User: The target is the bacterial ribonuclease VapC: MSGFAFDTNILIDLLRGFPQARTEIERAAGRGRVWISRTVWLEIMSKGEGEGLRRAQALLSGFGIDELDEEIADRAAALRRERPGLKSPDAIILATALTRGRVLVTRNVKDFPAAMPGIRVPYTL

The starting design is a 66-residue minibinder: MSDAEILARKARRIGELLDLLELFVIILLSAIEDSGGEGRRIPRRSFINMVKFFPSMIADVINSKN

Backbone model:
Amino acid sequence: MSGFAFDTNILIDLLRGFPQARTEIERAAGRGRVWISRTVWLEIMSKGEGEGLRRAQALLSGFGIDELDEEIADRAAALRRERPGLKSPDAIILATALTRGRVLVTRNVKDFPAAMPGIRVPYTL
Amino acid sequence: MSDAEILARKARRIGELLDLLELFVIILLSAIEDSGGEGRRIPRRSFINMVKFFPSMIADVINSKN
């Protein structure tokens, strides 16, 4: 097993203090390493300021980071051809998880239905 | 806002930071345990960030006007 990759919405929930997100990340860390794509890192780090940004930076420094490489870019491009409505950030996030064999943990059921292989939707808010 | 209310809010914020630190440690321990699967590196940058960021964030809460 190659661990769990977290989508942006779960990390935002954690930083806002929602216990469901903390519980999910703790559970995942007990079962394997926890990861984010560089795209998720970018989305989190671009939204914060002051104390919030410092909290985000500290938290994210504990996660493994999956960098965008040629293999992931190729897969993301293929996903977008198959699903024209899938935006580039979401395509890269999914392609990263698929290429690295991660379970993608997300609340974005519109783009990532729970029945889809390799997707975990841990809670609703 | 009363002094008691300000102190209570600071205590809550510090508690939230300590909860985050605990989660960070859990994540770090998972990375150490997984090192045999993806290599044997200890995530030194994660240790450095813990030493740099968490104490300064706690100090900032203590010293804040709110």

Where does it sit?

Advisor: Two binder helices cover a mostly helical site. On helix 1, L20, L23 and I27 meet a hydrophobic patch that includes target L14, I25, V34, L59 and F63, while binder S30 hydrogen-bonds to the backbone of target A29 and G32. Helix 2 runs along the target from R54 to S61. Binder R13, E22 and D60 form salt bridges with target E51, R22 and R54, respectively. Every structure and outcome here is computed rather than measured.

User: What happens with I26E, S46H and F54Y together in the binder?

Advisor: This variant is strongly disfavored by the calculation. Originally, I26 rests on target E26, S46 hydrogen-bonds to the backbone of target S61, and F54 touches target A58. The variant cannot be placed reliably. A glutamate facing target E26 could be repelled, but no single substitution can be blamed. The starting design remains the template, the best so far on which each variant is built.

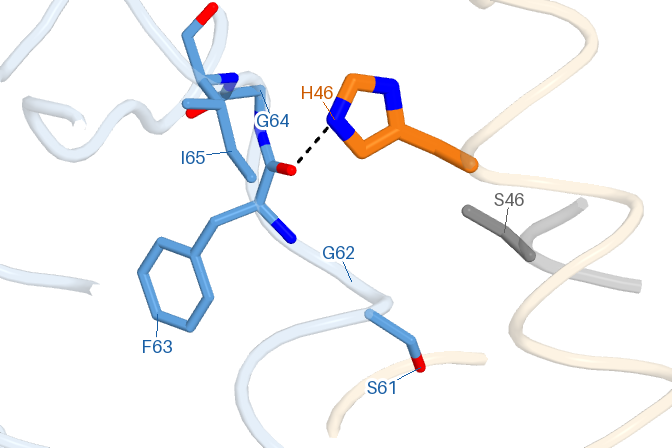
S46H near target S61 and G62, with the old side chain gray, the new one orange and target residues blue. Throughout, dashed lines are the polar contacts of just the one model drawn; the text follows the consensus of the predictions, so the two can differ.

User: What about F53E?

Advisor: It comes out ahead in the prediction and becomes the template. The phenylalanine on helix 2 lies against target Q57 and A58, whereas glutamate forms a salt bridge with target R54. Binder N49 loses its packing against target S61, but pairing with the arginine apparently outweighs the lost contacts.

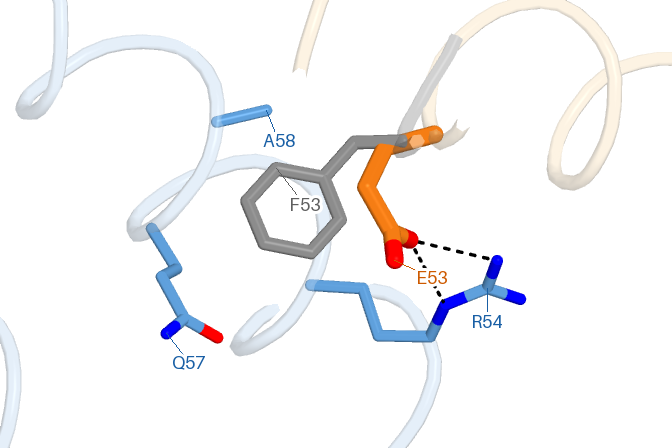
F53E beside target R54, Q57 and A58.

User: And S30M?

Advisor: It ranks far worse, so serine stays. The helix 1 serine hydrogen-bonds to the backbone where a target helix turns into a loop, at A29 and G32. With methionine, no dependable binding mode emerges, perhaps because its nonpolar side chain cannot replace those bonds.

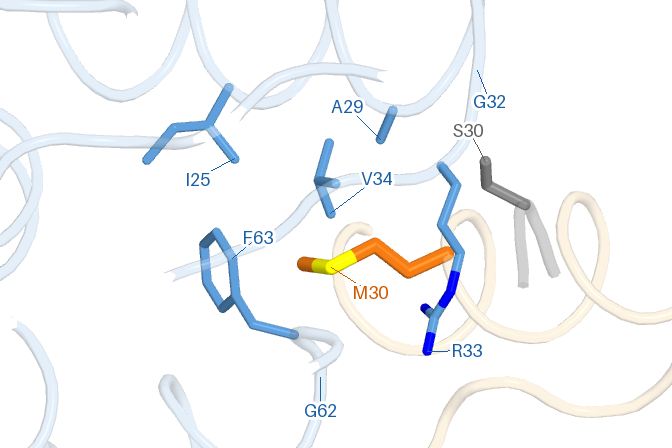
S30M near target A29, G32 and R33.

User: How does L23Y fare?

Advisor: It is expected to hurt badly and is dropped. L23 nestles among target L14, R22, I25 and E26, in the middle of helix 1's contact face. The tyrosine variant has no trustworthy placement, which suggests that this pocket cannot take a long, rigid ring with a polar tip.

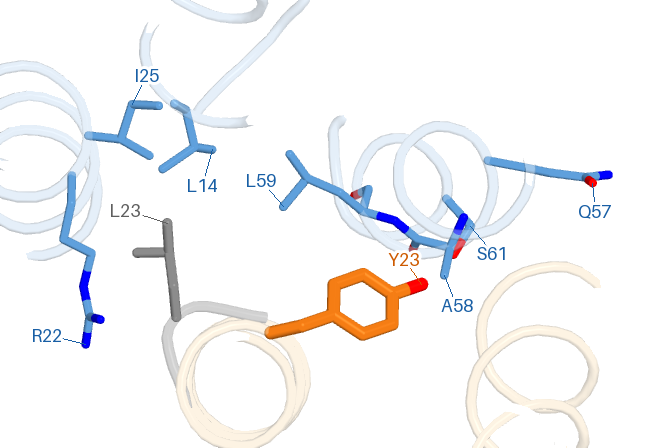
L23Y laid onto the template's pose, near target L14, R22 and I25.

User: What do L20A, R45E and M57K do together?

Advisor: The predicted effect is strongly negative, and the template stands. In the template, L20 contacts target L14 and L59, R45 grazes target S61, and M57 lies along target R54 and R55. The variant's position is uncertain. Alanine may leave a hydrophobic gap, and lysine may be repelled by the arginines, but these effects cannot be separated.

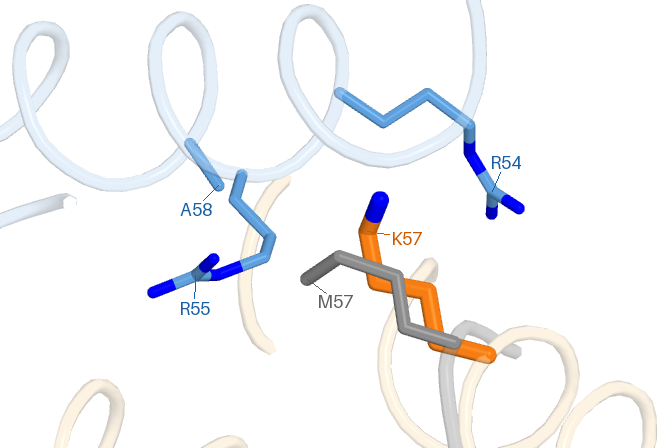
M57K laid onto the template's pose, beside target R54, R55 and A58.

User: What about L28H?

Advisor: It is strongly favored by the calculation and joins F53E in the template. Leucine at this helix 1 position has no lasting contact with the target. Histidine settles against target S61 and G62, hydrogen-bonding to the serine and to the glycine's backbone. Binder M50 also gains contact with target Q57 and A58, although binder N49 loses its bond to target S61. A ring that can both pack and hydrogen-bond seems well suited to small residues with accessible backbone.

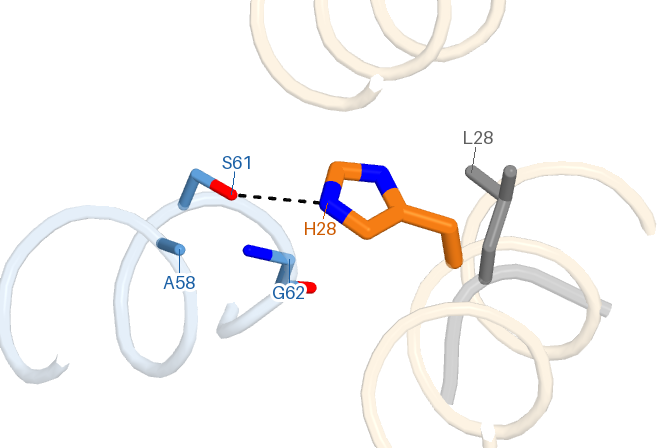
L28H beside target A58, S61 and G62.

User: And S30R?

Advisor: This variant comes out far behind in the prediction and is set aside. Serine bonds to the backbone of target A29, G32 and R33; arginine bonds to that of A29 and G30 and leans on G32 and R33. Binder L20, A31 and S46 lose their contacts with target L59, R33 and S61, respectively, so accommodating the longer side chain may shift the binder.

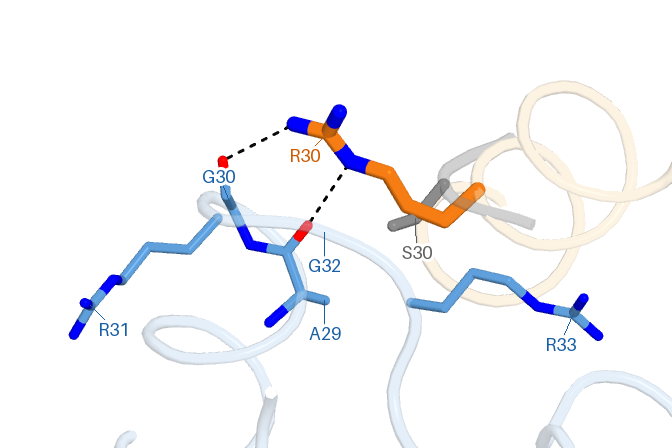
S30R along target A29 through R33.

User: Does I27L change anything?

Advisor: It ranks about the same, and isoleucine is kept. I27 on helix 1 touches target I25, V34, G62 and F63, while leucine retains only G62 and F63. A similarly sized hydrophobic residue appears sufficient.

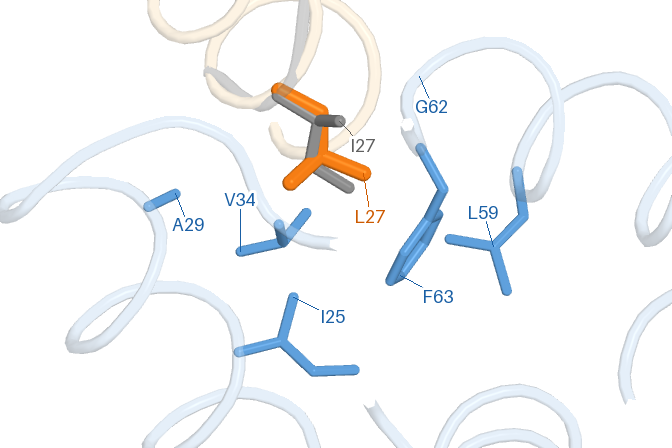
I27L among target I25, V34, G62 and F63.

User: How about F24S?

Advisor: The predicted effect is neutral, leaving the template unchanged. F24 on helix 1 rests against target A58, whereas serine only brushes target A58 and L59. Despite its size, the ring seems to contribute little.

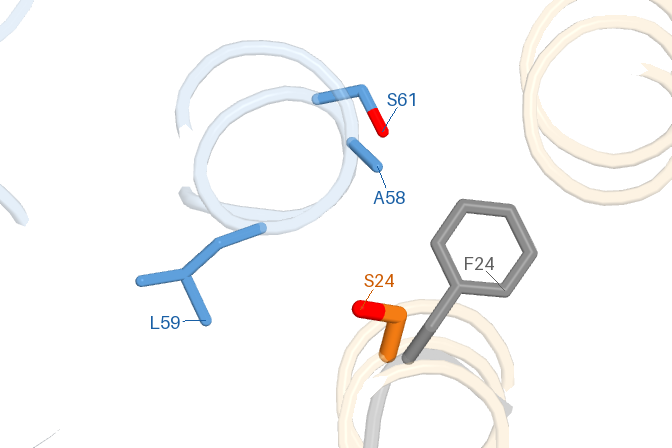
F24S near target A58, L59 and S61.

User: What does S46K do?

Advisor: It ranks far worse, so S46 stays. The helix 2 serine bonds to the backbone of target S61, while lysine finds no steady partner. Binder H28 also loses its hydrogen bonds to target S61 and G62, suggesting that much of the cost comes from disturbing that neighbor.

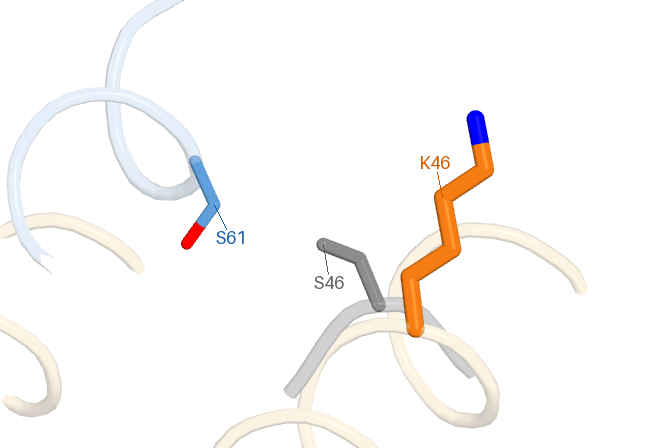
S46K beside target S61.

User: And E22Y?

Advisor: The calculation disfavors it, and glutamate is retained. Tyrosine on helix 1 lies against target R22 and E26 and hydrogen-bonds to the latter. However, the salt bridge to target R22 disappears, as does binder D19's backbone hydrogen bond with that arginine. The charge pair is probably worth more than the added packing.

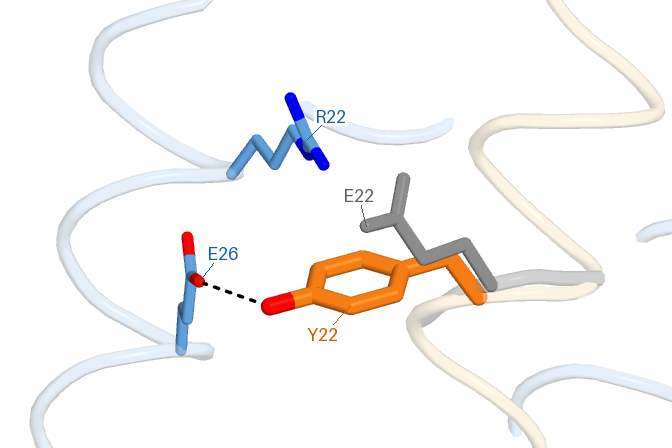
E22Y beside target R22 and E26.

User: What happens with A31I?

Advisor: It is expected to hurt greatly and is not kept. A31 on helix 1 sits against target R33, and with isoleucine the complex cannot be modelled with confidence. Branching so close to the backbone may crowd this spot.

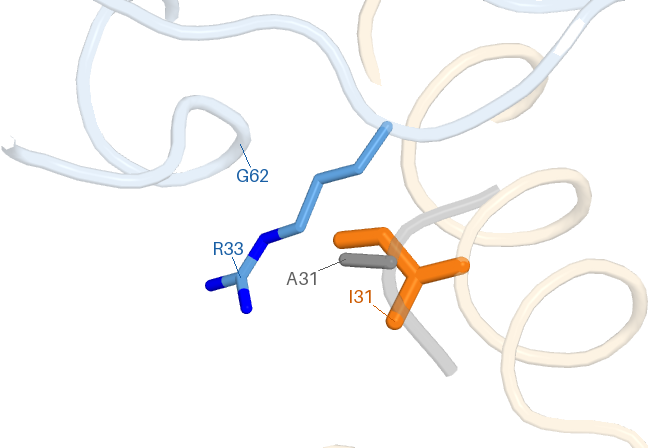
A31I near target R33 and G62.

User: How does L23I compare?

Advisor: It comes out level in the prediction, so leucine stays. Isoleucine keeps the contacts with target L14 and I25 and trades target R22 for E26. Taken with L23Y, this suggests a pocket suited to medium aliphatic side chains.

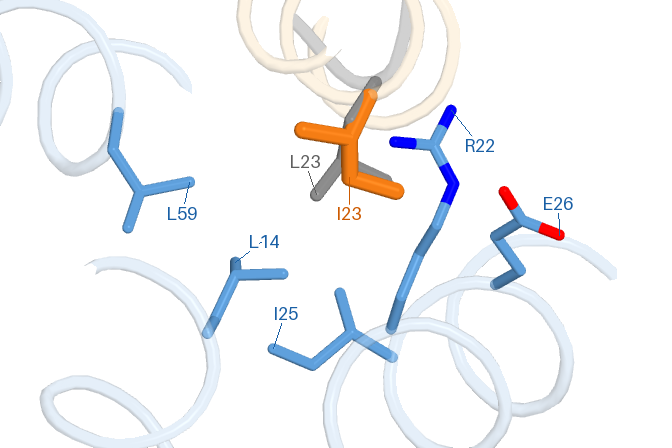
L23I among target L14, R22, I25 and E26.

User: And F24D?

Advisor: This one ranks worse and is dropped. Like serine, aspartate gives up the ring's packing and hardly reaches target A58 and L59. Binder M57 also loses contact with target R55. Since serine is tolerated, the likely cost is a charge beside nonpolar target residues.

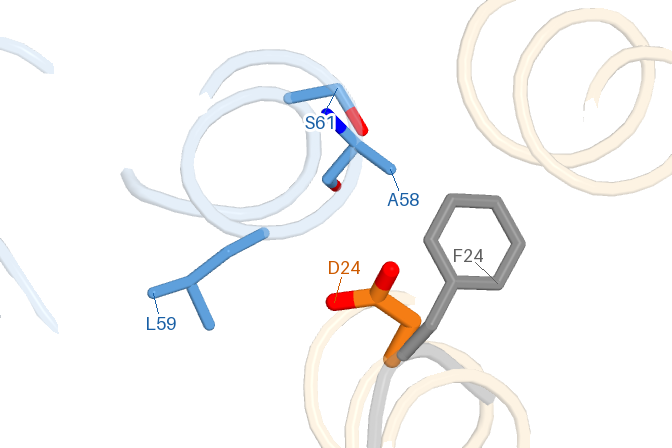
F24D near target A58, L59 and S61.

User: What about combining F24S, S30R and P43E?

Advisor: The combination is expected to help and becomes the template. S24 again skims target A58 and L59, and R30 again replaces serine's bonds with its own to the backbone of target A29 and G30. On helix 2, where proline makes no stable contact, E43 forms a salt bridge with target R33. Alone, F24S is neutral and S30R strongly disfavored, so context matters. E43 might offset the positive charge that R30 brings near target R33, but no variant isolates P43E, and the credit belongs to the set.

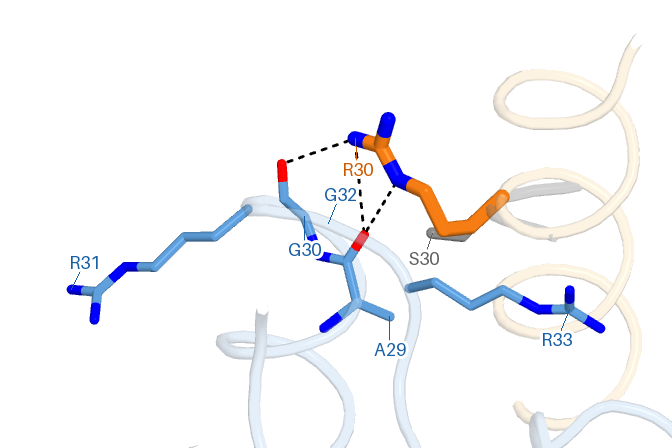
S30R in the combined variant, along target A29 through R33.

User: What does H28K do?

Advisor: It comes out behind in the prediction, so histidine stays. Lysine still lies against target S61 and G62, but a bond to the S61 backbone replaces histidine's bonds to both residues. The rigid ring probably positions its polar atoms better than a flexible chain can.

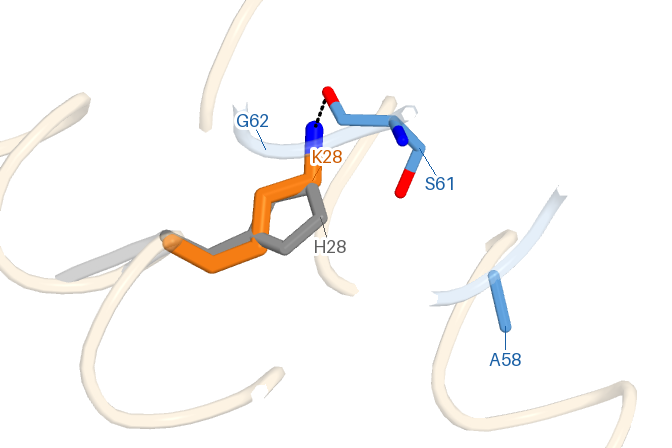
H28K beside target A58, S61 and G62.

User: And A31W?

Advisor: The predicted effect is negative, and alanine remains. Tryptophan keeps alanine's contact with target R33, adds target W35 and G64, and bonds to the backbone of target G62. Meanwhile, target R33 switches its salt bridge from binder E43 to binder D34 and loses its packing with binder R30. That rearrangement may cancel the benefit of the extra surface.

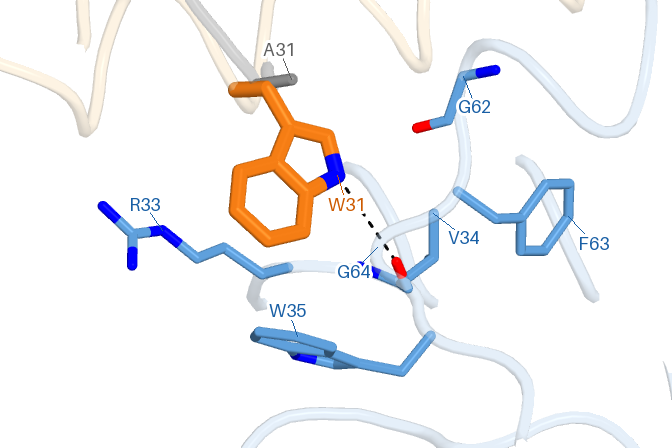
A31W among target R33, W35, G62 and G64.

User: How do L20I, L23Q and S24V fare together?

Advisor: They rank worse, and the template holds. Binder position 20 moves from target R55 and L59 to L15. Q23 hydrogen-bonds to target E26 but loses leucine's contact with target I25, while V24 rests more fully on target A58 than serine does. Binder E22 also ends up near the like-charged target E26. Poorer hydrophobic packing is a plausible cause, though no substitution can be singled out.

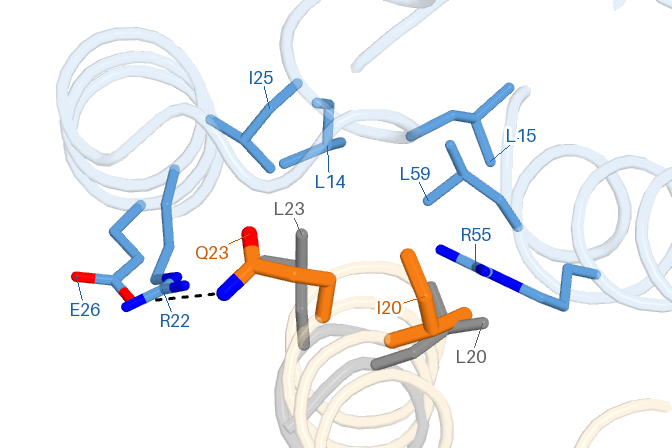
L23Q and L20I near target L14, L15, I25, E26 and L59.

User: Which design is best overall?

Advisor: The one carrying F24S, L28H, S30R, P43E and F53E, which ranks far better than the start and has a confidently predicted interface.

Its sequence is: MSDAEILARKARRIGELLDLLELSVIIHLRAIEDSGGEGRRIERRSFINMVKEFPSMIADVINSKN

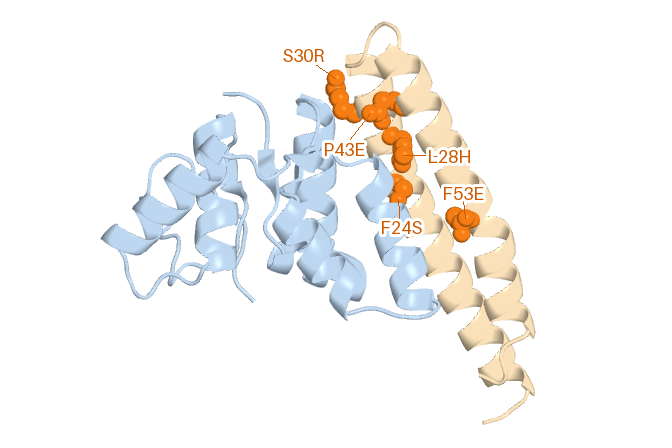
The final complex, with the target pale blue, the binder pale orange and side chains that differ from the start as orange spheres.

User: What does this target want from a binder?

Advisor: The predictions favor a core of medium aliphatic side chains at binder positions 20, 23 and 27, covering target L14, I25, V34, L59 and F63. Beside it, they favor histidine at 28, hydrogen-bonding to target S61 and G62. Around the rim, they favor acids facing the target's arginines: binder E22 for R22, binder E53 and D60 for R54, and binder E43 for R33. Binder position 30 suits a side chain that bonds to the target backbone, either serine or, when accompanied by S24 and E43, arginine. Position 24 can be small and neutral.

They argue against tyrosine at binder positions 22 or 23, aspartate at 24, methionine at 30, bulky replacements for alanine at 31, and lysine at 28 or 46. Extra contact surface is not expected to help when it disrupts the salt bridges and hydrogen bonds already in place.